# Minibinder variants against the flagellar secretion chaperone FliS

The target is the flagellar secretion chaperone FliS from Desulfuromonadia.

Target sequence: MLTPFNQYQNTQVGTASPEKILIMLYDGAINFSKIALERMEKKDLAGKGKYISKAQAIVSELMNTLNHDVGGGIAQRLEQLYIYVIDEYINANINNSPRALENAIRILTVLRDSWVEAIDIWKRERDAVPPSVHQPGYVAGQAR

Starting binder sequence: VASALVDVMFRRLGSEAIGKILLELLRKLVADGRVPREVVEAVEDFERAYRELAREEARRRARR

Modelled complex:
């Protein structure tokens, strides 16, 4: 039996699809990177470090979700791009480098957009129904 | 939750199709000319991995 508080939590989880969660992770990392860039420009080093750490944690989570047995060489190369992004976060924090944050944002944006396209193709393939006999009116034995 | 979706997408679409989508957008990033050489080299490595995968798939089709 669910309490009212648990019911609210279950309802919110039940409304977020897995594909939306994946894109929200990318958007979160991109947004935290942009905030860190803004804080760096304002010479707020503590804020810069905080938001770089938040963005890096999201990218580490994305990297740890890869299954190399399933994804093979493509998953390995995707992991290398995530490692490059994490290295840019480290460079941005140590060297106070706005360019490193800009590079991370550009790479994450491409990966996000690629996943949006891949999700769209996956949904179309999942929802595709071959011509079949369950639609009335065009089964061969009933045509004529 | 995110890892289960990525697994399903790789299983359903295959690494070749996902690699093609990623490569097309990564090439646009490189063509923009606003990325460092290290990124250009990483995209070239990705392209090599994709081409090797595509050649393997072509060989499997030819042997069937």
């Amino acid at each position: 039996m669910l309490t009212p508080f648990n019911q609210y939590q279950n309802t919110q989880v039940g409304t977020a699809s897995p594909e939306k969660i994946l894109i929200m992770l990318y958007d979160g990392a991109i947004n935290f990177s942009k905030i860190a860039l803004e804080r760096m420009e304002k010479k707020d080093l503590a804020g810069k470090g905080k938001y770089i750490s938040k963005a890096q944690a999201i990218v580490s989570e994305l990297m740890n979700t890869l299954n190399h047995d399933v994804g093979g060489g493509i998953a390995q190369r995707l992991e290398q791009l995530y490692i490059y992004v994490i290295d840019e976060y480290i460079n941005a924090n140590i060297n106070n480098s706005p360019r490193a944050l800009e590079n991370a944002i550009r790479i994450l944006t491409v990966l996000r957009d690629s996943w949006v396209e891949a999700i769209d193709i996956w949904k179309r393939e999942r929802d595709a129904v071959p011509p079949s006999v369950h639609q009335p009116g065009y089964v061969a034995g009933q045509a004529r | 939750v995110a890892s289960a979706l990525v697994d399903v997408m790789f299983r359903r679409l295959g690494s070749e199709a996902i690699g093609k989508i990623l490569l097309e957008l990564l090439r646009k990033l490189v063509a923009d000319g606003r990325v460092p050489r290290e990124v250009v080299e990483a995209v070239e490595d990705f392209e090599r991995a994709y081409r090797e995968l595509a050649r393997e798939e072509a060989r499997r089709r030819a042997r069937r």

Nothing here comes from a binding experiment; every structure and outcome is a computed prediction.

## Design 1: R11E

Arg11, in the binder's first helix, rests against the target's Val70, and R11E reverses its charge. The swap is predicted to be harmful, so the starting design stays. The model cannot place this variant with confidence, which leaves it unclear whether the negative charge or the shorter side chain is responsible.

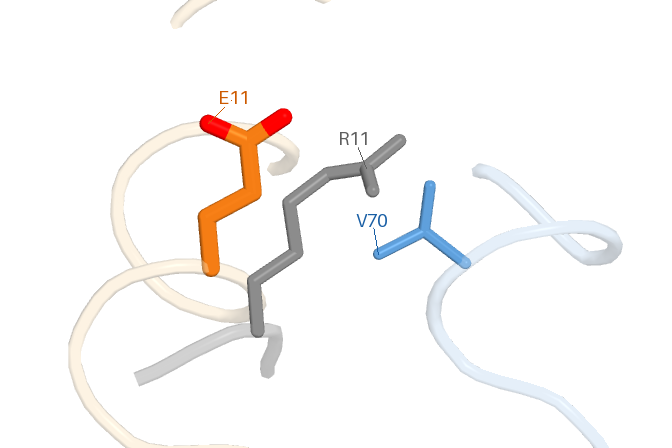
R11E beside the target's Val70, with the old side chain in gray, the new one in orange and the target in blue. Throughout, dashed lines are the polar contacts of just the one model drawn; the text goes by what most predictions agree on, which may be fewer bonds.

## Design 2: L13R

L13R puts a charged side chain near the end of the binder's first helix, where leucine touches the target's Ala118 and Trp122. Predicted binding is reduced, and the swap is dropped. No reliable pose emerges, but a nonpolar patch like this probably offers arginine little in return for the water it must shed.

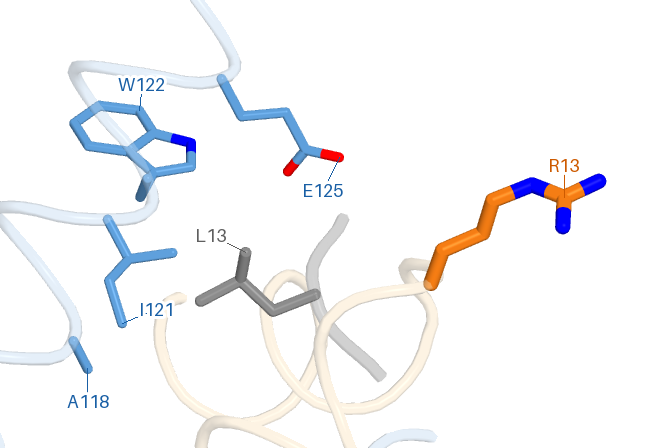
L13R laid onto the earlier design's pose, with the target's Ala118, Ile121, Trp122 and Glu125.

## Design 3: F10V

Phe10 of the binder's first helix lies against the target's Gly71, Ile74 and Ala75. F10V trades its ring for a small, branched side chain. By the model, this design is less likely to bind than the start. Its contacts are uncertain, though valine is plausibly too short to cover the same surface.

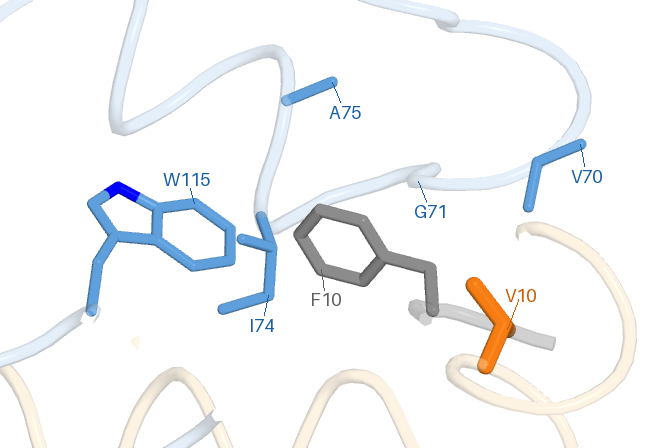
F10V with the target's Val70, Gly71, Ile74, Ala75 and Trp115.

## Design 4: M9F

M9F places an aromatic ring in the binder's first helix, where methionine nestles among the target's Trp115, Ala118, Ile119 and Trp122. The predicted effect is negative, and methionine stays. There is no dependable structure to inspect, but a rigid ring may fit poorly in a space that a flexible chain can follow.

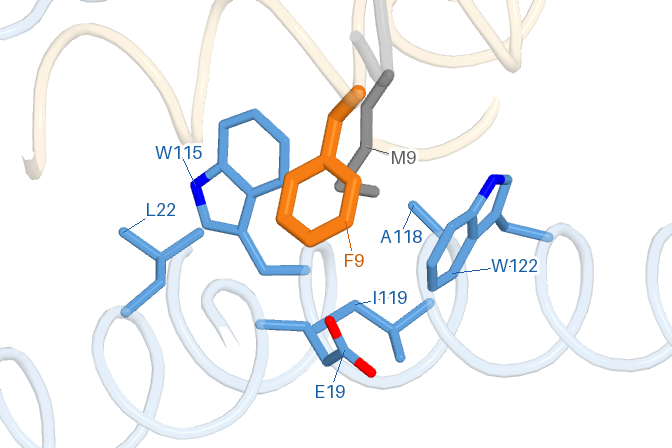
M9F among the target's Glu19, Leu22, Trp115, Ala118, Ile119 and Trp122.

## Design 5: V6W

Val6, early in the binder's first helix, contacts the target's Leu22 and Trp115. V6W makes this side chain much larger. The swap is predicted to diminish binding and is set aside. The variant's placement is uncertain; one reasonable guess is that tryptophan's double ring is too bulky to let the helix settle against the target.

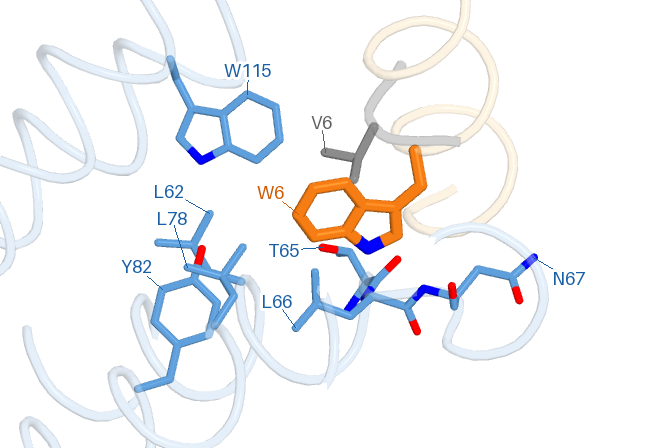
V6W overlaid on the earlier design's pose, near target residues including Leu62, Leu66, Tyr82 and Trp115.

## Design 6: R12L

In the first helix, the binder's Arg12 leans on the target's Trp122. R12L replaces it with a shorter, nonpolar residue. Relative to the start, predicted binding is reduced. The model gives no trustworthy contacts for leucine, which may miss the attraction that a positive side chain can have for an aromatic ring.

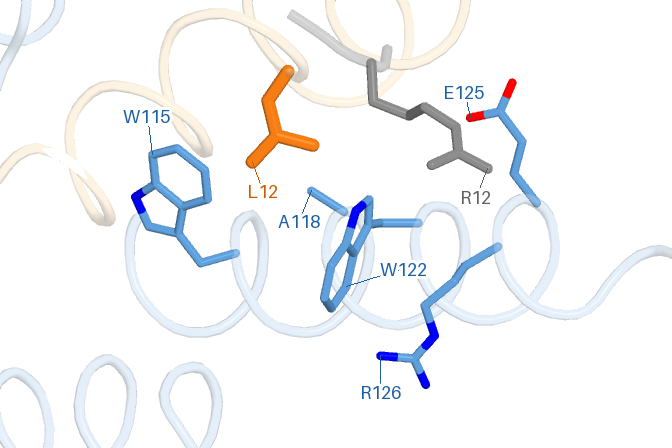
R12L laid onto the earlier design's pose, with the target's Trp115, Ala118, Trp122, Glu125 and Arg126.

## Design 7: R11I

R11I offers the target's Val70 a branched, nonpolar neighbor in place of the binder's Arg11. This swap is predicted to be harmful, and arginine is retained. No clear binding mode accounts for the result, but matching a nonpolar target residue with another nonpolar group does not appear to be enough here.

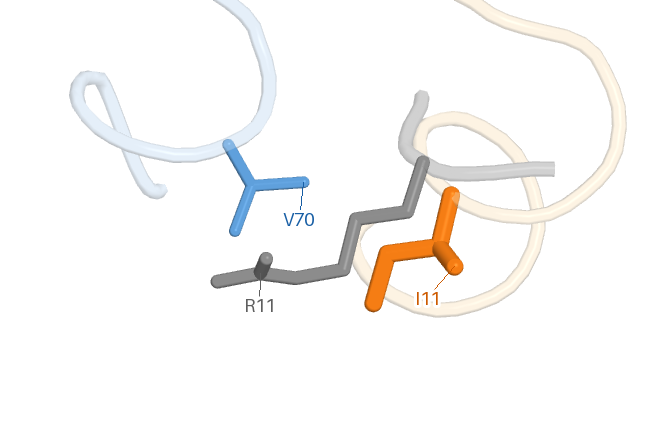
R11I next to the target's Val70.

## Design 8: R12I

R12I substitutes isoleucine for the binder's Arg12, the neighbor of the target's Trp122. The model rates the design as less likely to bind than the start and leaves its pose unresolved. Since leucine also loses ground here, arginine's charge or reach probably supplies something that these nonpolar side chains lack.

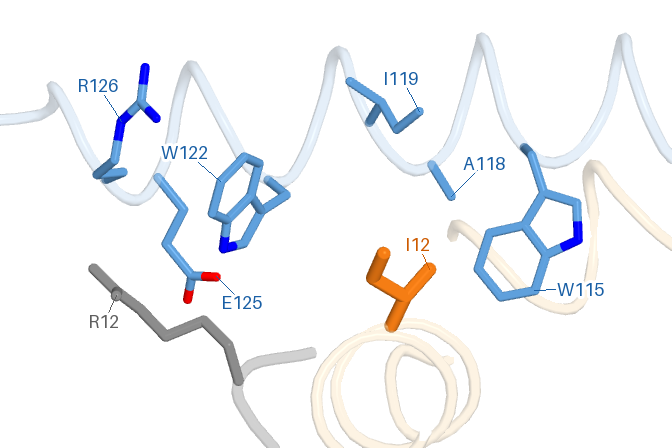
R12I overlaid on the earlier design's pose, near target residues including Trp122, Glu125 and Arg126.

## Design 9: D7P

Asp7, in the binder's first helix, touches the target's Asn67 and forms a hydrogen bond with it. D7P puts proline there. The predicted effect is negative, so aspartate stays. The new arrangement is uncertain, but proline's side chain cannot form that bond, and its ring may also strain the local backbone.

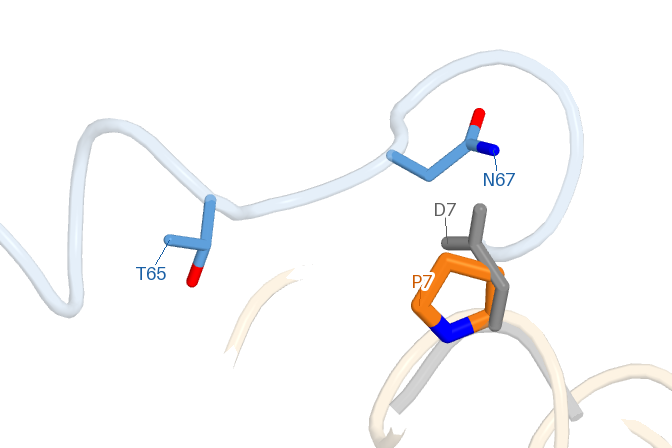
D7P with the target's Thr65 and Asn67.

## Design 10: R11W

R11W brings a large aromatic group to the spot where the binder's Arg11 meets the target's Val70. The swap is predicted to diminish binding, and no well-defined complex results. Acidic, branched and aromatic replacements all trail arginine, which suggests a preference for its positive, flexible side chain, although the Val70 contact does not explain why.

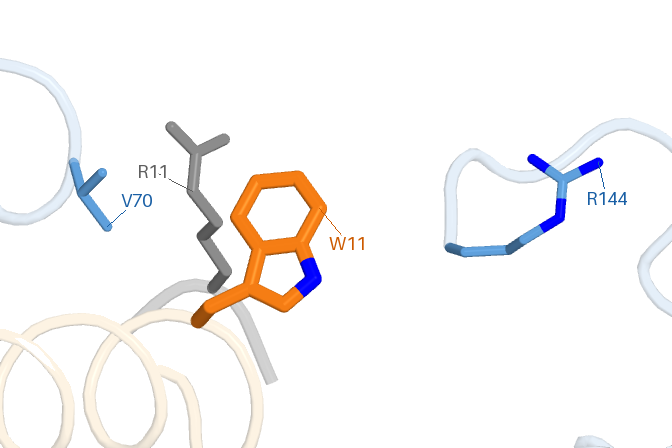
R11W with the target's Val70 and Arg144.

## Design 11: V35R

Val35 sits in the loop between the binder's second and third helices and only grazes the target's Arg106. V35R makes it long and positively charged. Predicted binding is reduced, and the swap is not kept. Repulsion from the target's Arg106 is a possible cause, though the pose is too uncertain to confirm it.

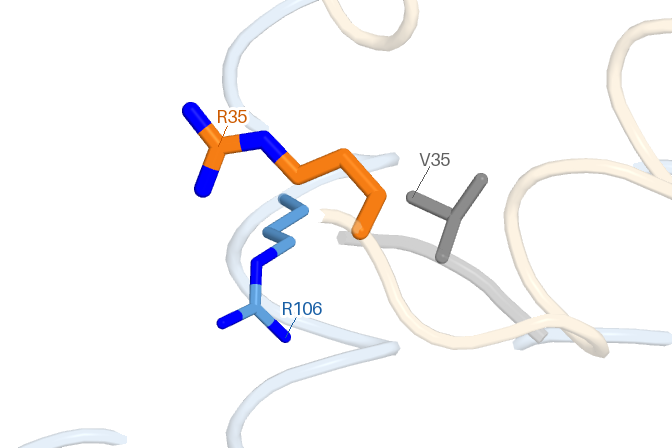
V35R near the target's Arg106.

## Design 12: L5I

Leu5 opens the binder's first helix and touches the target's Pro18, Glu19, Leu22 and Trp122. L5I moves the branch point of its side chain. Predicted binding is essentially unchanged, so the start remains the best design so far. Isoleucine's contacts cannot be assigned reliably, but its similar size and nonpolar character may explain the even result.

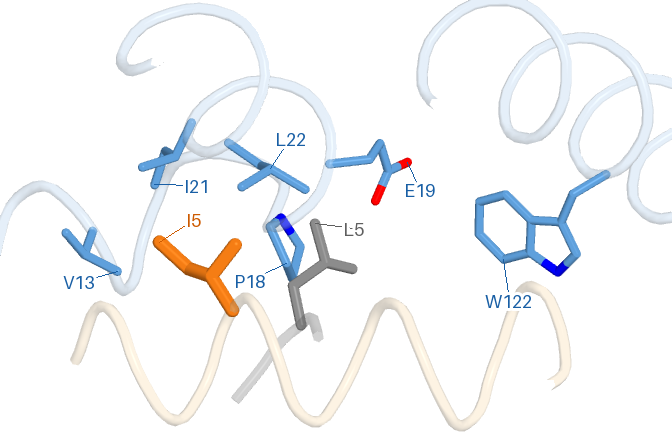
L5I among the target's Val13, Pro18, Glu19, Ile21, Leu22 and Trp122.

## Design 13: L25R

Leu25, in the binder's second helix, lies against the target's Asp113 and Ser114. L25R exchanges it for a long, positive side chain. The swap is predicted to boost binding greatly, and this becomes the best design so far.

The binder's Arg25 keeps both neighbors and adds a salt bridge to the target's Glu117. This stretch of the target is polar and acidic, so arginine probably complements it much better than leucine does. It may also offset the repulsion between the binder's Glu24 and that same glutamate. L25R is carried forward.

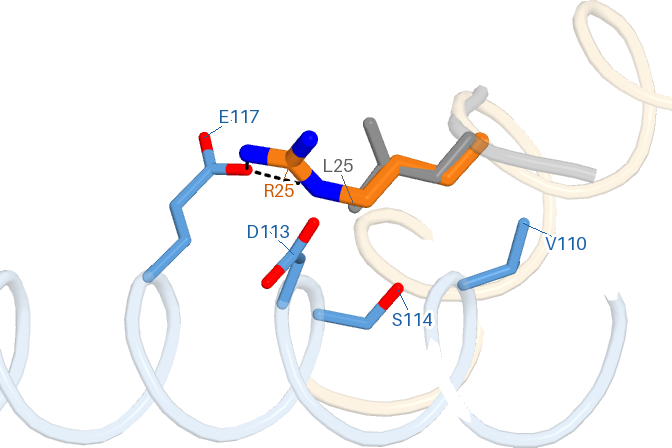
L25R with the target's Val110, Asp113, Ser114 and Glu117.

## Design 14: L13K

With L25R in place, L13K puts lysine where the binder's Leu13 meets the target's Ala118 and Trp122. By the model, this design is far less likely to bind than the best design so far, and leucine stays. The complex is no longer predicted with confidence. Together with L13R, the result suggests that this nonpolar patch tolerates a positive charge poorly.

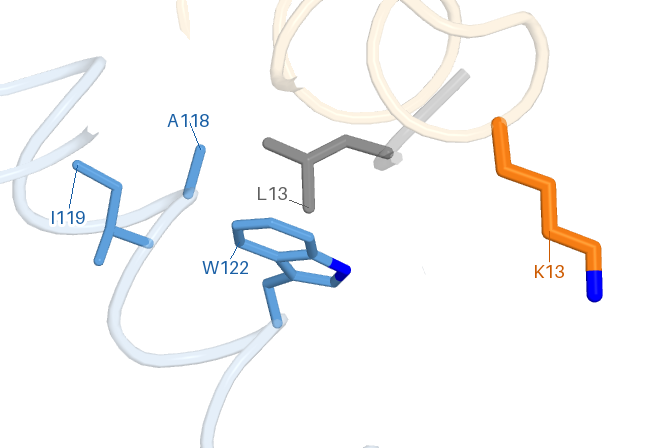
L13K with the target's Ala118, Ile119 and Trp122.

## Design 15: V6Q

In the best design so far, the binder's Val6 touches the target's Thr65 and Trp115. V6Q introduces a longer side chain with an amide tip. Predicted binding is improved, and the swap is kept alongside L25R.

The binder's Gln6 fits against the target's Leu22, Leu66, Tyr82 and Trp115, and forms hydrogen bonds to the target's Tyr82 and the backbone of its Leu62. Glutamine seems slender enough to enter this largely nonpolar pocket and reach polar partners within it. Valine's side chain cannot make such bonds, and tryptophan, tried on the starting design, may be too broad.

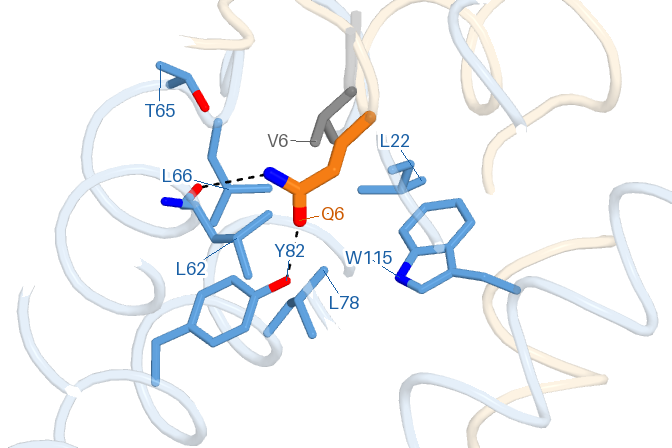
V6Q among the target's Leu22, Leu62, Thr65, Leu66, Leu78, Tyr82 and Trp115.

## Design 16: R34E

Arg34, in the loop after the binder's second helix, makes only glancing contact with the target's Arg106. R34E reverses its charge. The swap is predicted to be harmless but brings no clear gain, so it is not carried forward. The binder's Glu34 makes backbone hydrogen bonds to the target's Arg99 and Arg106. Such bonds need no particular side chain, which may be why charge matters little here.

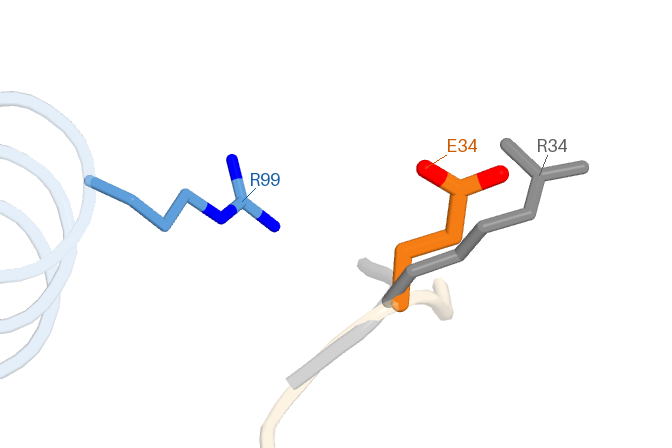
R34E beside the target's Arg99.

## Design 17: F10I

The binder's Phe10 now contacts the target's Gly71, Ile74, Ala75 and Trp115. F10I keeps the position nonpolar while removing its ring. The predicted effect is strongly negative, and phenylalanine is retained.

Of those target residues, isoleucine reaches only Gly71. The binder's Ser15 also loses its hydrogen bonds to the target backbone at Val70 and Gly71, and the binder's Met9 parts from the target's Ala118. New contacts, from binder Met9 to target Glu19 and from binder Leu22 to target Leu111, apparently do not compensate. Considered with F10V, this suggests that the ring both fills its site and helps seat the residues around it.

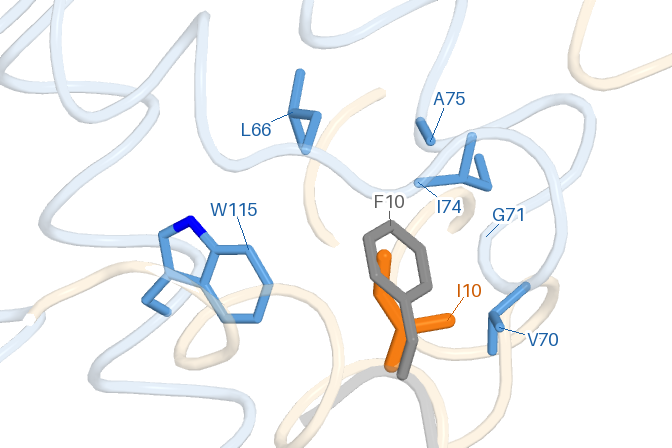
F10I with the target's Leu66, Val70, Gly71, Ile74, Ala75 and Trp115.

## Design 18: L5P

L5P puts proline at the beginning of the binder's first helix, where leucine now touches the target's Pro18, Ile21 and Leu22. The swap is predicted to be helpful and joins V6Q and L25R.

Proline keeps the same target neighbors. Nearby, the binder's Val8 gains contact with the target's Pro18, while the binder's Ser3 loses touch with the target's Thr65. Proline is often comfortable as the first residue of a helix, so it may steady this end while preserving the nonpolar contact. That would fit the neutral result for isoleucine, which imposes no comparable backbone constraint, though the contacts alone do not settle the cause.

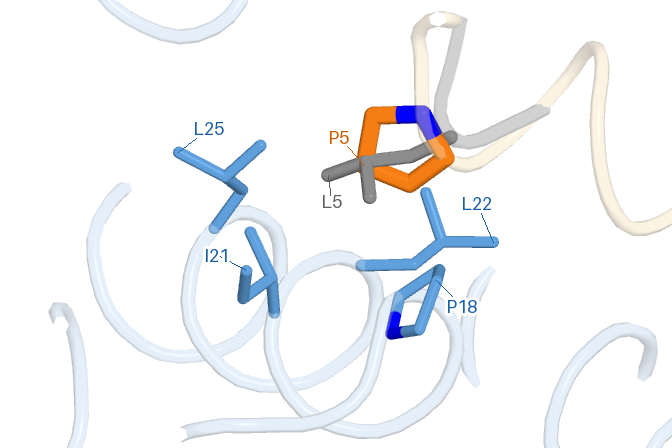
L5P with the target's Pro18, Ile21, Leu22 and Leu25.

## The overall best design

The best design carries L5P, V6Q and L25R. By the model, it is far more likely to bind than the start, and its interface is predicted with confidence.

Final binder sequence: VASAPQDVMFRRLGSEAIGKILLERLRKLVADGRVPREVVEAVEDFERAYRELAREEARRRARR

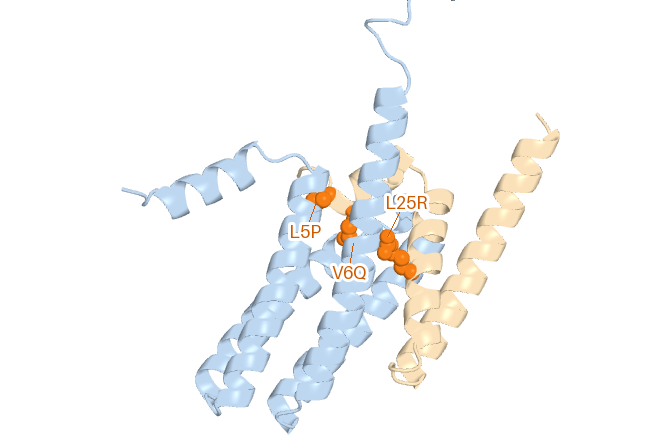
The whole final complex, with the target in pale blue, the binder in pale orange and the side chains changed by L5P, V6Q and L25R as orange spheres.

## What FliS wants from a binder

The predictions favor a nonpolar core on the binder's first helix. It calls for an aromatic ring at position 10 against the target's Ile74, Ala75 and Trp115, a flexible methionine at position 9, and leucine at position 13 against the target's Ala118 and Trp122. At the start of that helix, proline is favored at position 5, and glutamine at position 6, where it can bond to the target's Tyr82 and Leu62 backbone.

Around this core, the model prefers well-placed charges. The largest predicted gain comes from arginine at binder position 25, facing the target's acidic Asp113 and Glu117. The binder's Asp7, Arg11 and Arg12 each outperform the replacements tried, and in the final complex Arg12 forms a salt bridge with the target's Glu19. The binder's Ile21, Leu26, Leu29 and Phe46 extend the interface along the other helices, but no swap tests their contribution.

The predictions argue against small branched residues at binder position 10, positive charges at 13 or 35, bulky rings at 6 or 9, proline at 7, and nonpolar replacements for the arginines at 11 and 12, as well as glutamate at 11. Most of those variants lack a reliable pose, so the direction of each predicted effect is firmer than its explanation.